# Editing a minibinder against an IS4 family transposase

The target is an IS4 family transposase from Pseudomonadota.

Target sequence: MLKEGCRVEQLQLADTERLQTALALYMVIAWRINRLMRLGRTLPDLPADLVFEPDEWRAAFILNKKPIPRQVPPFNTVLRLIAQRGGFLARKHDGEPGAKTIWLGLQEIAVFVEGARYARYARYARQLN

Starting binder sequence: MEDEEDIEEYIERILKFAKKSGVFGKHYDFIKKMLKKMLSGEENPMEVSKEVLEELEKVDNKKIKDYLKKKGLDKDEEEEEE

Co-folded model of the target and the binder:
């Protein structure tokens, strides 16, 4: 009897904690993306390597079929390239990218970087044969 | 025992989502640790999320502030001379 009541309450607490954790993570992600947007508007010329890893900003150029620059590019250039992977059209009238296109673009970048690291590792391991 | 296994599976699913998000980059291991802290039940997940945001912003702000100080000196010098 008390055991049944405890299980129901435990299940409700576990579901609540899972929901709160998912919401907390979602809020962290949303805030981080909004920070990227604010930086792009206020400090567009910030060197991209202050925010992005080299593999990440290089991937933005590769995925958009652009040559990788020899110097660290401006932050907003990279952010717009990332957003284009998420559907940002980058027309003259479109202004700056929104959160959704940045979010989707970051996911494509992450997948590409992970795949490129695995491919490089696999070639390296085969050569050490 | 069964609930702990479900919680660990849930943690791994959330961690996979966070990793694929690409939003955290090199901070993924820190996020993983903080997500486990959120799910421990010992602290409020929303308070933990504030700690995460403060740490991420602190690291970025330090790099950006250092650059702006250096660039501000370069910009002031460039503007005055040009």

All structures here are computed, and every outcome is inferred from them rather than measured.

Round 1. What does the double edit Gly22Leu/Leu53Ile do to the binder? Result: Predicted affinity is about unchanged, and the starting design remains the parent, the best so far on which edits are made. Loop residue Gly22 only grazes target Glu56, Leu106 and Ala110, whereas leucine packs against all three and Ile109. In helix 3, Ile53 keeps leucine's contacts with target Val28 and Trp31. This round alone cannot tell two neutral edits from two that cancel.

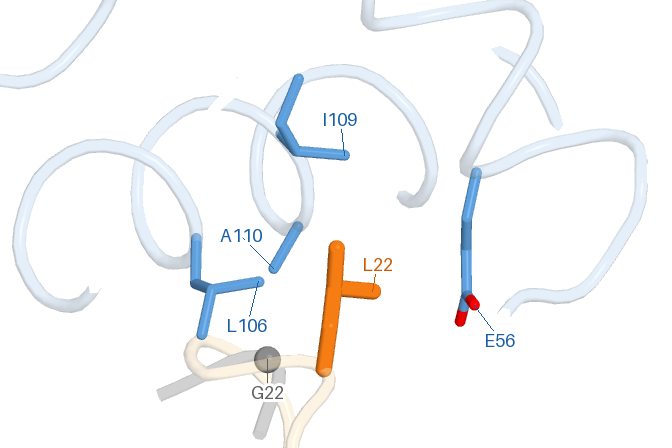
Gly22Leu near target Glu56, Leu106, Ile109 and Ala110, with the old side chain gray, the new one orange and target residues blue. Throughout, dashed lines are the polar contacts of just the one model drawn; the discussion ignores those that don't recur across predictions.

Round 2. How does His27Trp, in helix 2, compare with the parent? Result: Predicted affinity is lower. His27 makes only glancing contact with target Arg32, and the variant cannot be placed reliably on the target. The larger ring may be hard to accommodate, though the contacts do not establish a cause.

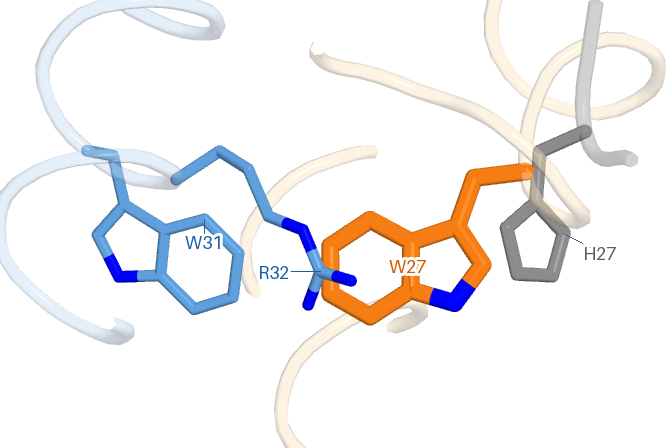
His27Trp beside target Trp31 and Arg32.

Round 3. What follows from Glu47Ser, in helix 3? Result: The edit lowers predicted affinity. Glu47 has no consistent target contact, so lost contacts do not explain why the variant's binding position becomes uncertain. Serine favors helices less than glutamate does, which could affect the binder's own fold.

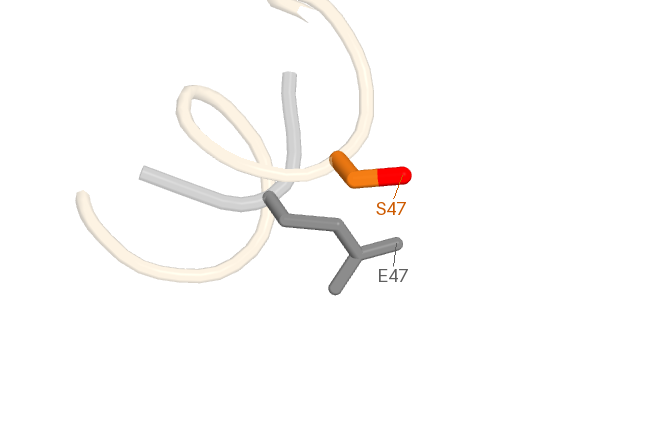
Glu47Ser, with no target residue near enough to draw.

Round 4. What is the effect of Phe17Tyr, in helix 1? Result: The variant has lower predicted affinity. Phe17 rests against target Leu25, Tyr26, Ile29 and Trp103, while the tyrosine version yields no dependable complex. Its added hydroxyl is plausibly costly to bury in this largely nonpolar patch.

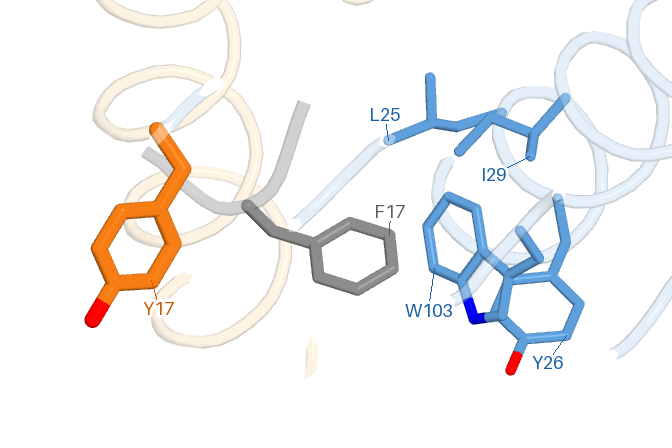
Phe17Tyr laid onto the earlier design's pose, with target Leu25, Tyr26, Ile29 and Trp103.

Round 5. How does the binder respond to Ser49Pro? Result: Predicted affinity is far lower. Ser49 lies in helix 3 against target Ala24, and with proline no convincing bound arrangement emerges. Proline lacks the backbone hydrogen bond donor that a helix uses, so it probably distorts this part of the binding surface.

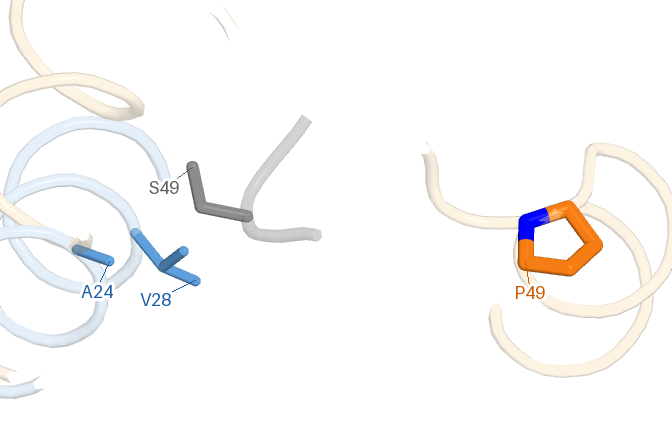
Ser49Pro laid onto the earlier design's pose, with target Ala24 and Val28.

Round 6. What happens with Tyr10Val/Met38His? Result: Together the edits give lower predicted affinity. Tyr10, in helix 1, lies against target Arg18 and hydrogen bonds to its backbone; Met38, in helix 2, covers target Thr21 and Ala24. The variant's placement is uncertain. Valine lacks tyrosine's reach and hydroxyl, and histidine is more polar than methionine, so either edit could be responsible.

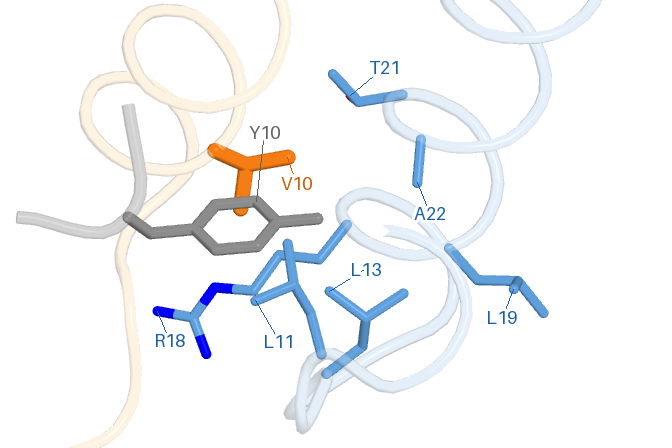
Tyr10Val with target Leu11, Leu13, Arg18, Leu19, Thr21 and Ala22.

Round 7. How does Phe24Ile, in the loop after helix 1, fare? Result: Predicted affinity falls below the parent's. Phe24 spans target Leu25, Val28 and Ile29, but the isoleucine variant finds no clear position on the target. Both side chains are hydrophobic, which suggests that the ring's size and shape matter.

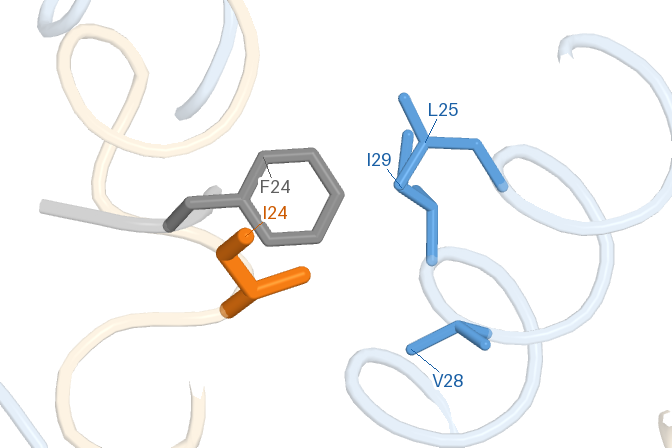
Phe24Ile beside target Leu25, Val28 and Ile29.

Round 8. What does Glu57Phe do in helix 3? Result: It lowers predicted affinity. Glu57 lies against target Trp31 and Arg35, forming a salt bridge with the latter, and the variant gives no trustworthy complex. A rigid, nonpolar ring may suit this partly charged site less than a long, flexible, polar side chain.

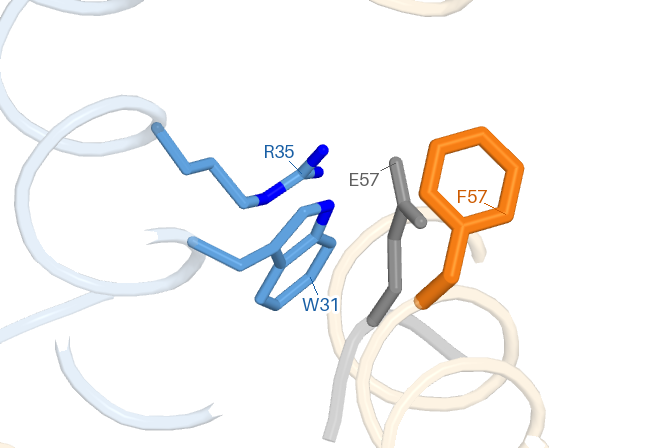
Glu57Phe beside target Trp31 and Arg35.

Round 9. What comes of Ser21Ala, in helix 1? Result: Predicted affinity stays about level, so the starting design is still the parent. Alanine retains serine's contact with target Trp103 and adds Ile29. Elsewhere, hydrogen bonds appear to target Arg32 and Trp31, but binder Phe24 loses target Leu25 and Val28. The gains and losses may balance.

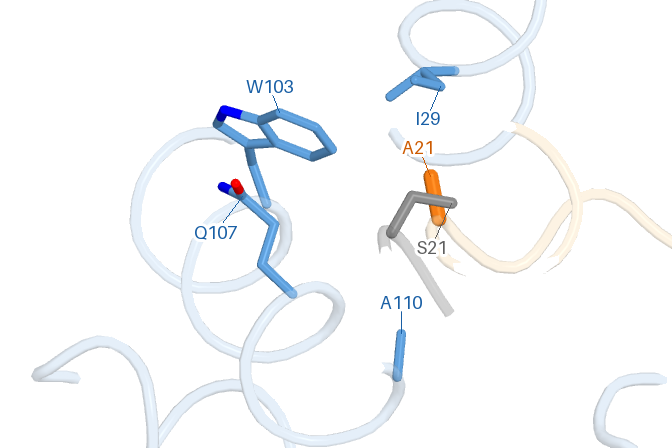
Ser21Ala with target Ile29, Trp103, Gln107 and Ala110.

Round 10. What does Leu53Ile do on its own? Result: Predicted affinity is far higher, and this variant becomes the parent. Both isomers touch target Val28 and Trp31, so the contact changes lie elsewhere. Binder Ser21 gains a backbone hydrogen bond to target Trp103, binder Pro45 reaches target Thr21, and binder Phe17 loses target Trp103. Isoleucine's different branching may seat the binder more favorably. The comparison with round 1 suggests that Gly22Leu cancels this benefit.

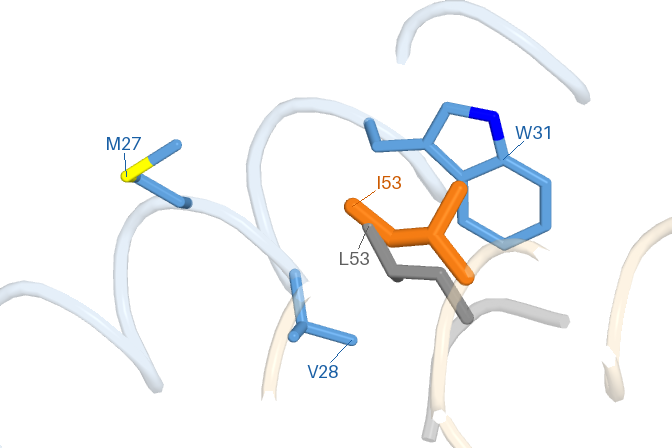
Leu53Ile with target Met27, Val28 and Trp31.

Round 11. How does Ser21Asn affect the new parent? Result: The variant's predicted affinity is much lower. Asparagine still touches target Ile29 and makes a hydrogen bond to Trp103 in place of serine's backbone bond. However, binder Phe17 loses target Ile29, and binder Val23 loses target Ile33. Since alanine is tolerated in round 9, the larger side chain may be displacing its neighbors.

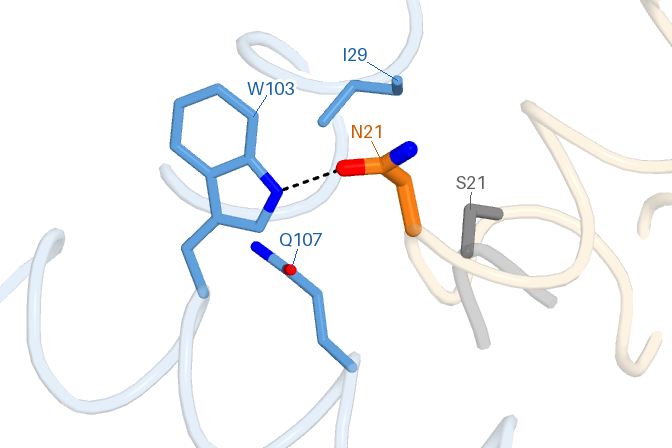
Ser21Asn with target Ile29, Trp103 and Gln107.

Round 12. What does Phe17Tyr do with Ile53 in place? Result: Predicted affinity is far lower. Phe17 in this parent meets target Leu25, Tyr26 and Ile29, whereas tyrosine meets Ile29 and Trp103. The contacts that binder Ser21 and Pro45 gain in round 10 also disappear. As in round 4, the hydroxyl seems poorly suited to this patch.

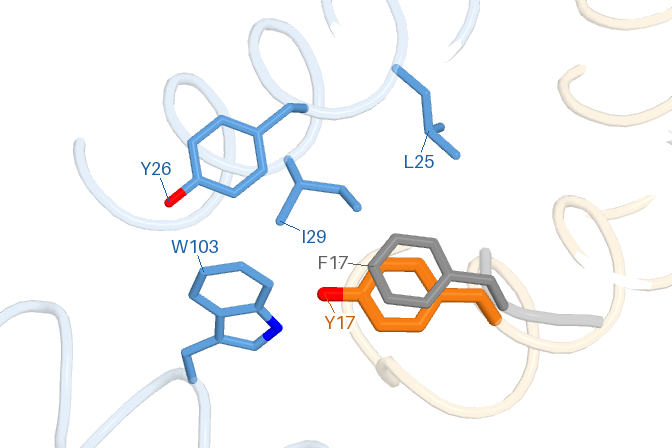
Phe17Tyr with target Leu25, Tyr26, Ile29 and Trp103.

Round 13. What is the outcome of Val52Asp/Glu57Asn, both in helix 3? Result: The pair sharply lowers predicted affinity. In the parent, Val52 rests on target Val28 and Glu57 on target Trp31; the variant has no reliable bound position. Burying aspartate's charge against valine is a likely cost, but asparagine's shorter reach could also contribute, and neither edit is tested alone.

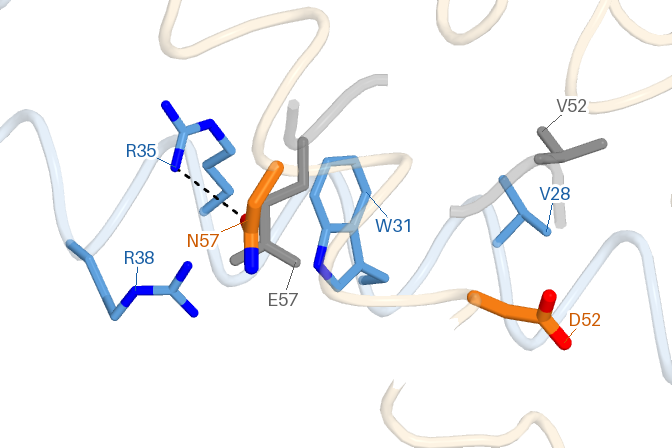
Val52Asp/Glu57Asn with target Val28, Trp31, Arg35 and Arg38.

Round 14. How does Ser49Asp compare with the parent? Result: Predicted affinity is much lower. Serine fits against target Ala24, while the aspartate variant cannot be positioned with confidence. A larger, charged group probably fits badly against this nonpolar surface, where it would have to shed water.

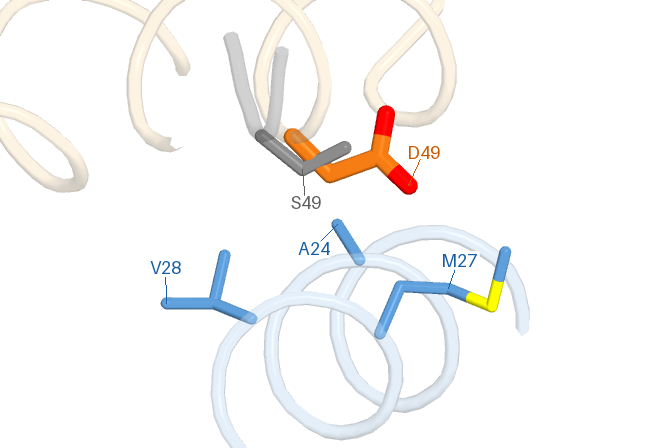
Ser49Asp with target Ala24, Met27 and Val28.

Round 15. What follows from Tyr10Phe? Result: Predicted affinity is lower than the parent's. The ring stays against target Arg18 and adds Ala22, but without the hydroxyl the hydrogen bond to the Arg18 backbone is gone. Among other shifts, binder Phe17 loses target Leu25 and binder Leu39 loses target Thr21. Tyrosine's bond may help hold helix 1 in position.

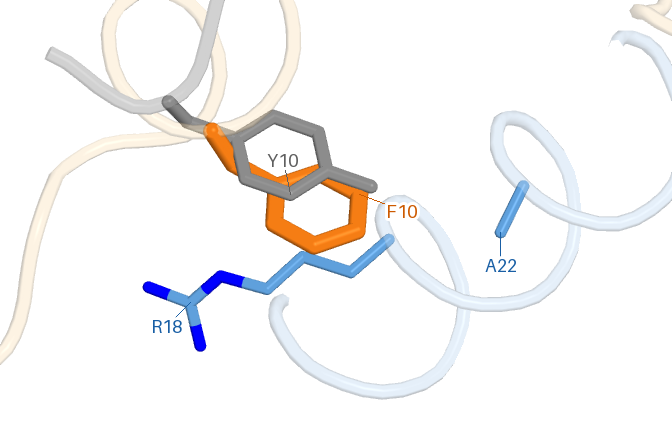
Tyr10Phe beside target Arg18 and Ala22.

Round 16. What is the effect of Lys20Arg, in helix 1? Result: Predicted affinity is higher, and Arg20 joins Ile53 in the parent. Lysine only brushes target Gln107 and Ala110, whereas arginine forms a salt bridge with target Glu114. The charge is unchanged, so the gain probably comes from the reach and hydrogen bonding geometry of the guanidinium group.

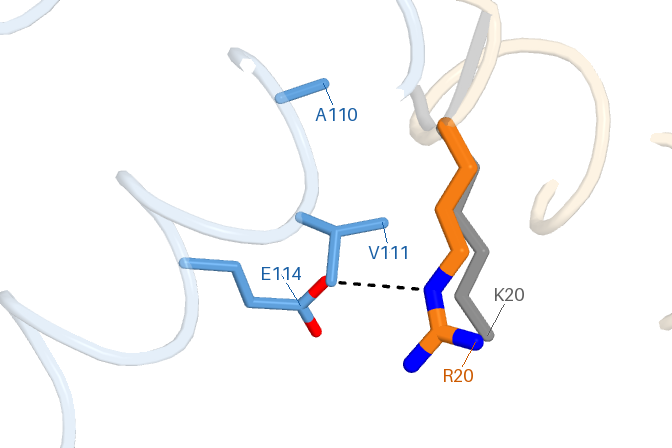
Lys20Arg with target Ala110, Val111 and Glu114.

Round 17. How does the binder respond to Glu57Arg/Glu81Met? Result: The pair gives higher predicted affinity, and both edits are carried forward. Arg57 lies against target Trp31, as glutamate does. In helix 4, Glu81 has no lasting target contact, and methionine only skims target Arg35 and Leu43. Arginine can interact favorably with an aromatic ring, but these small contact changes do not explain the gain, and neither edit can be credited alone.

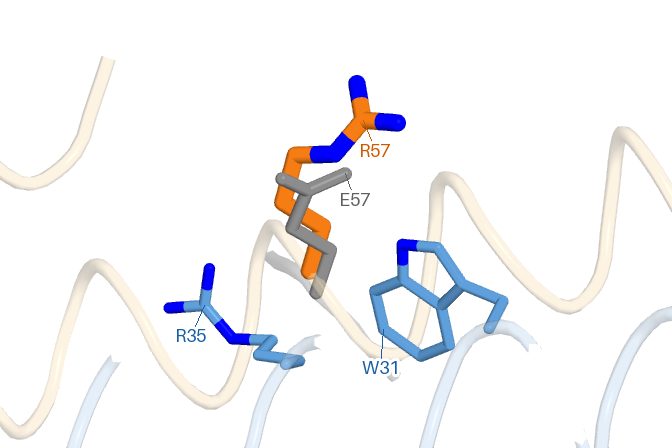
Glu57Arg beside target Trp31 and Arg35.

Round 18. What happens with Phe24Pro? Result: Predicted affinity is far lower, so the parent stands. Proline touches target Arg32 instead of Leu25, Val28 and Ile29. Neighboring binder Val23 loses its contact with target Ile29 and its backbone hydrogen bond to Arg32, and new contacts from binder Arg20 apparently do not compensate. As in round 7, losing the ring seems costly, and proline may also reshape the loop.

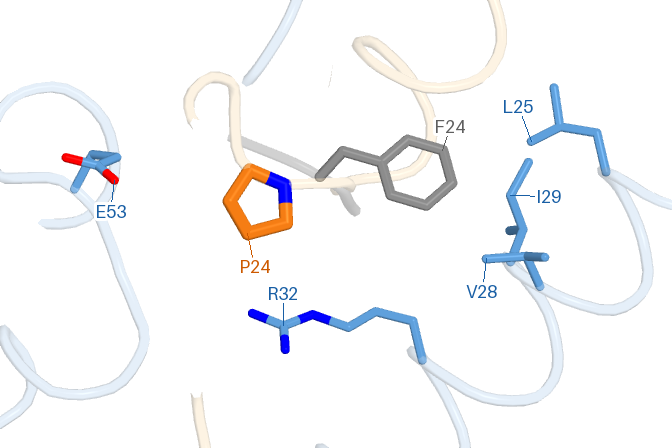
Phe24Pro with target Leu25, Val28, Ile29, Arg32 and Glu53.

The best design carries Lys20Arg/Leu53Ile/Glu57Arg/Glu81Met. Its predicted affinity is far higher than the starting design's, and its interface is modelled with confidence.

Final binder sequence: MEDEEDIEEYIERILKFAKRSGVFGKHYDFIKKMLKKMLSGEENPMEVSKEVIEELRKVDNKKIKDYLKKKGLDKDEEEEME

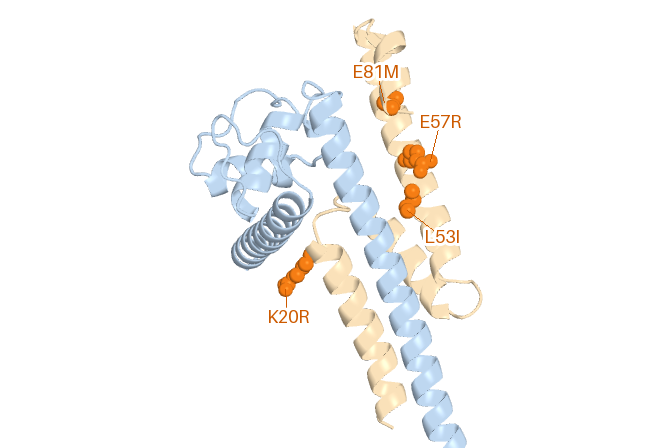
The whole final complex, with the target pale blue, the binder pale orange and side chains that differ from the start as orange spheres.

The predictions favor a binder that covers the target's helical face from Thr21 to Trp31 with closely fitting, mostly nonpolar side chains. Binder Phe17 and Phe24 lie over target Leu25 and Ile29, while binder Val52 and Ile53 meet target Val28. Shape appears to matter as much as hydrophobicity: phenylalanine is preferred to isoleucine at position 24, and isoleucine to leucine at 53. Small residues suit the close approaches, with serine or alanine at binder position 21 and serine at 49.

Around this core, the predictions favor binder Tyr10 for its hydrogen bond to the backbone of target Arg18, and binder Arg20 for its salt bridge with target Glu114. Binder Arg57 and Met81 are supported only as a pair. The predictions disfavor proline at binder positions 24 and 49, a hydroxyl on the ring at 17, asparagine at 21, tryptophan at 27, serine at 47 and phenylalanine at 57. They also argue against aspartate facing the nonpolar patch, at 49 and possibly at 52.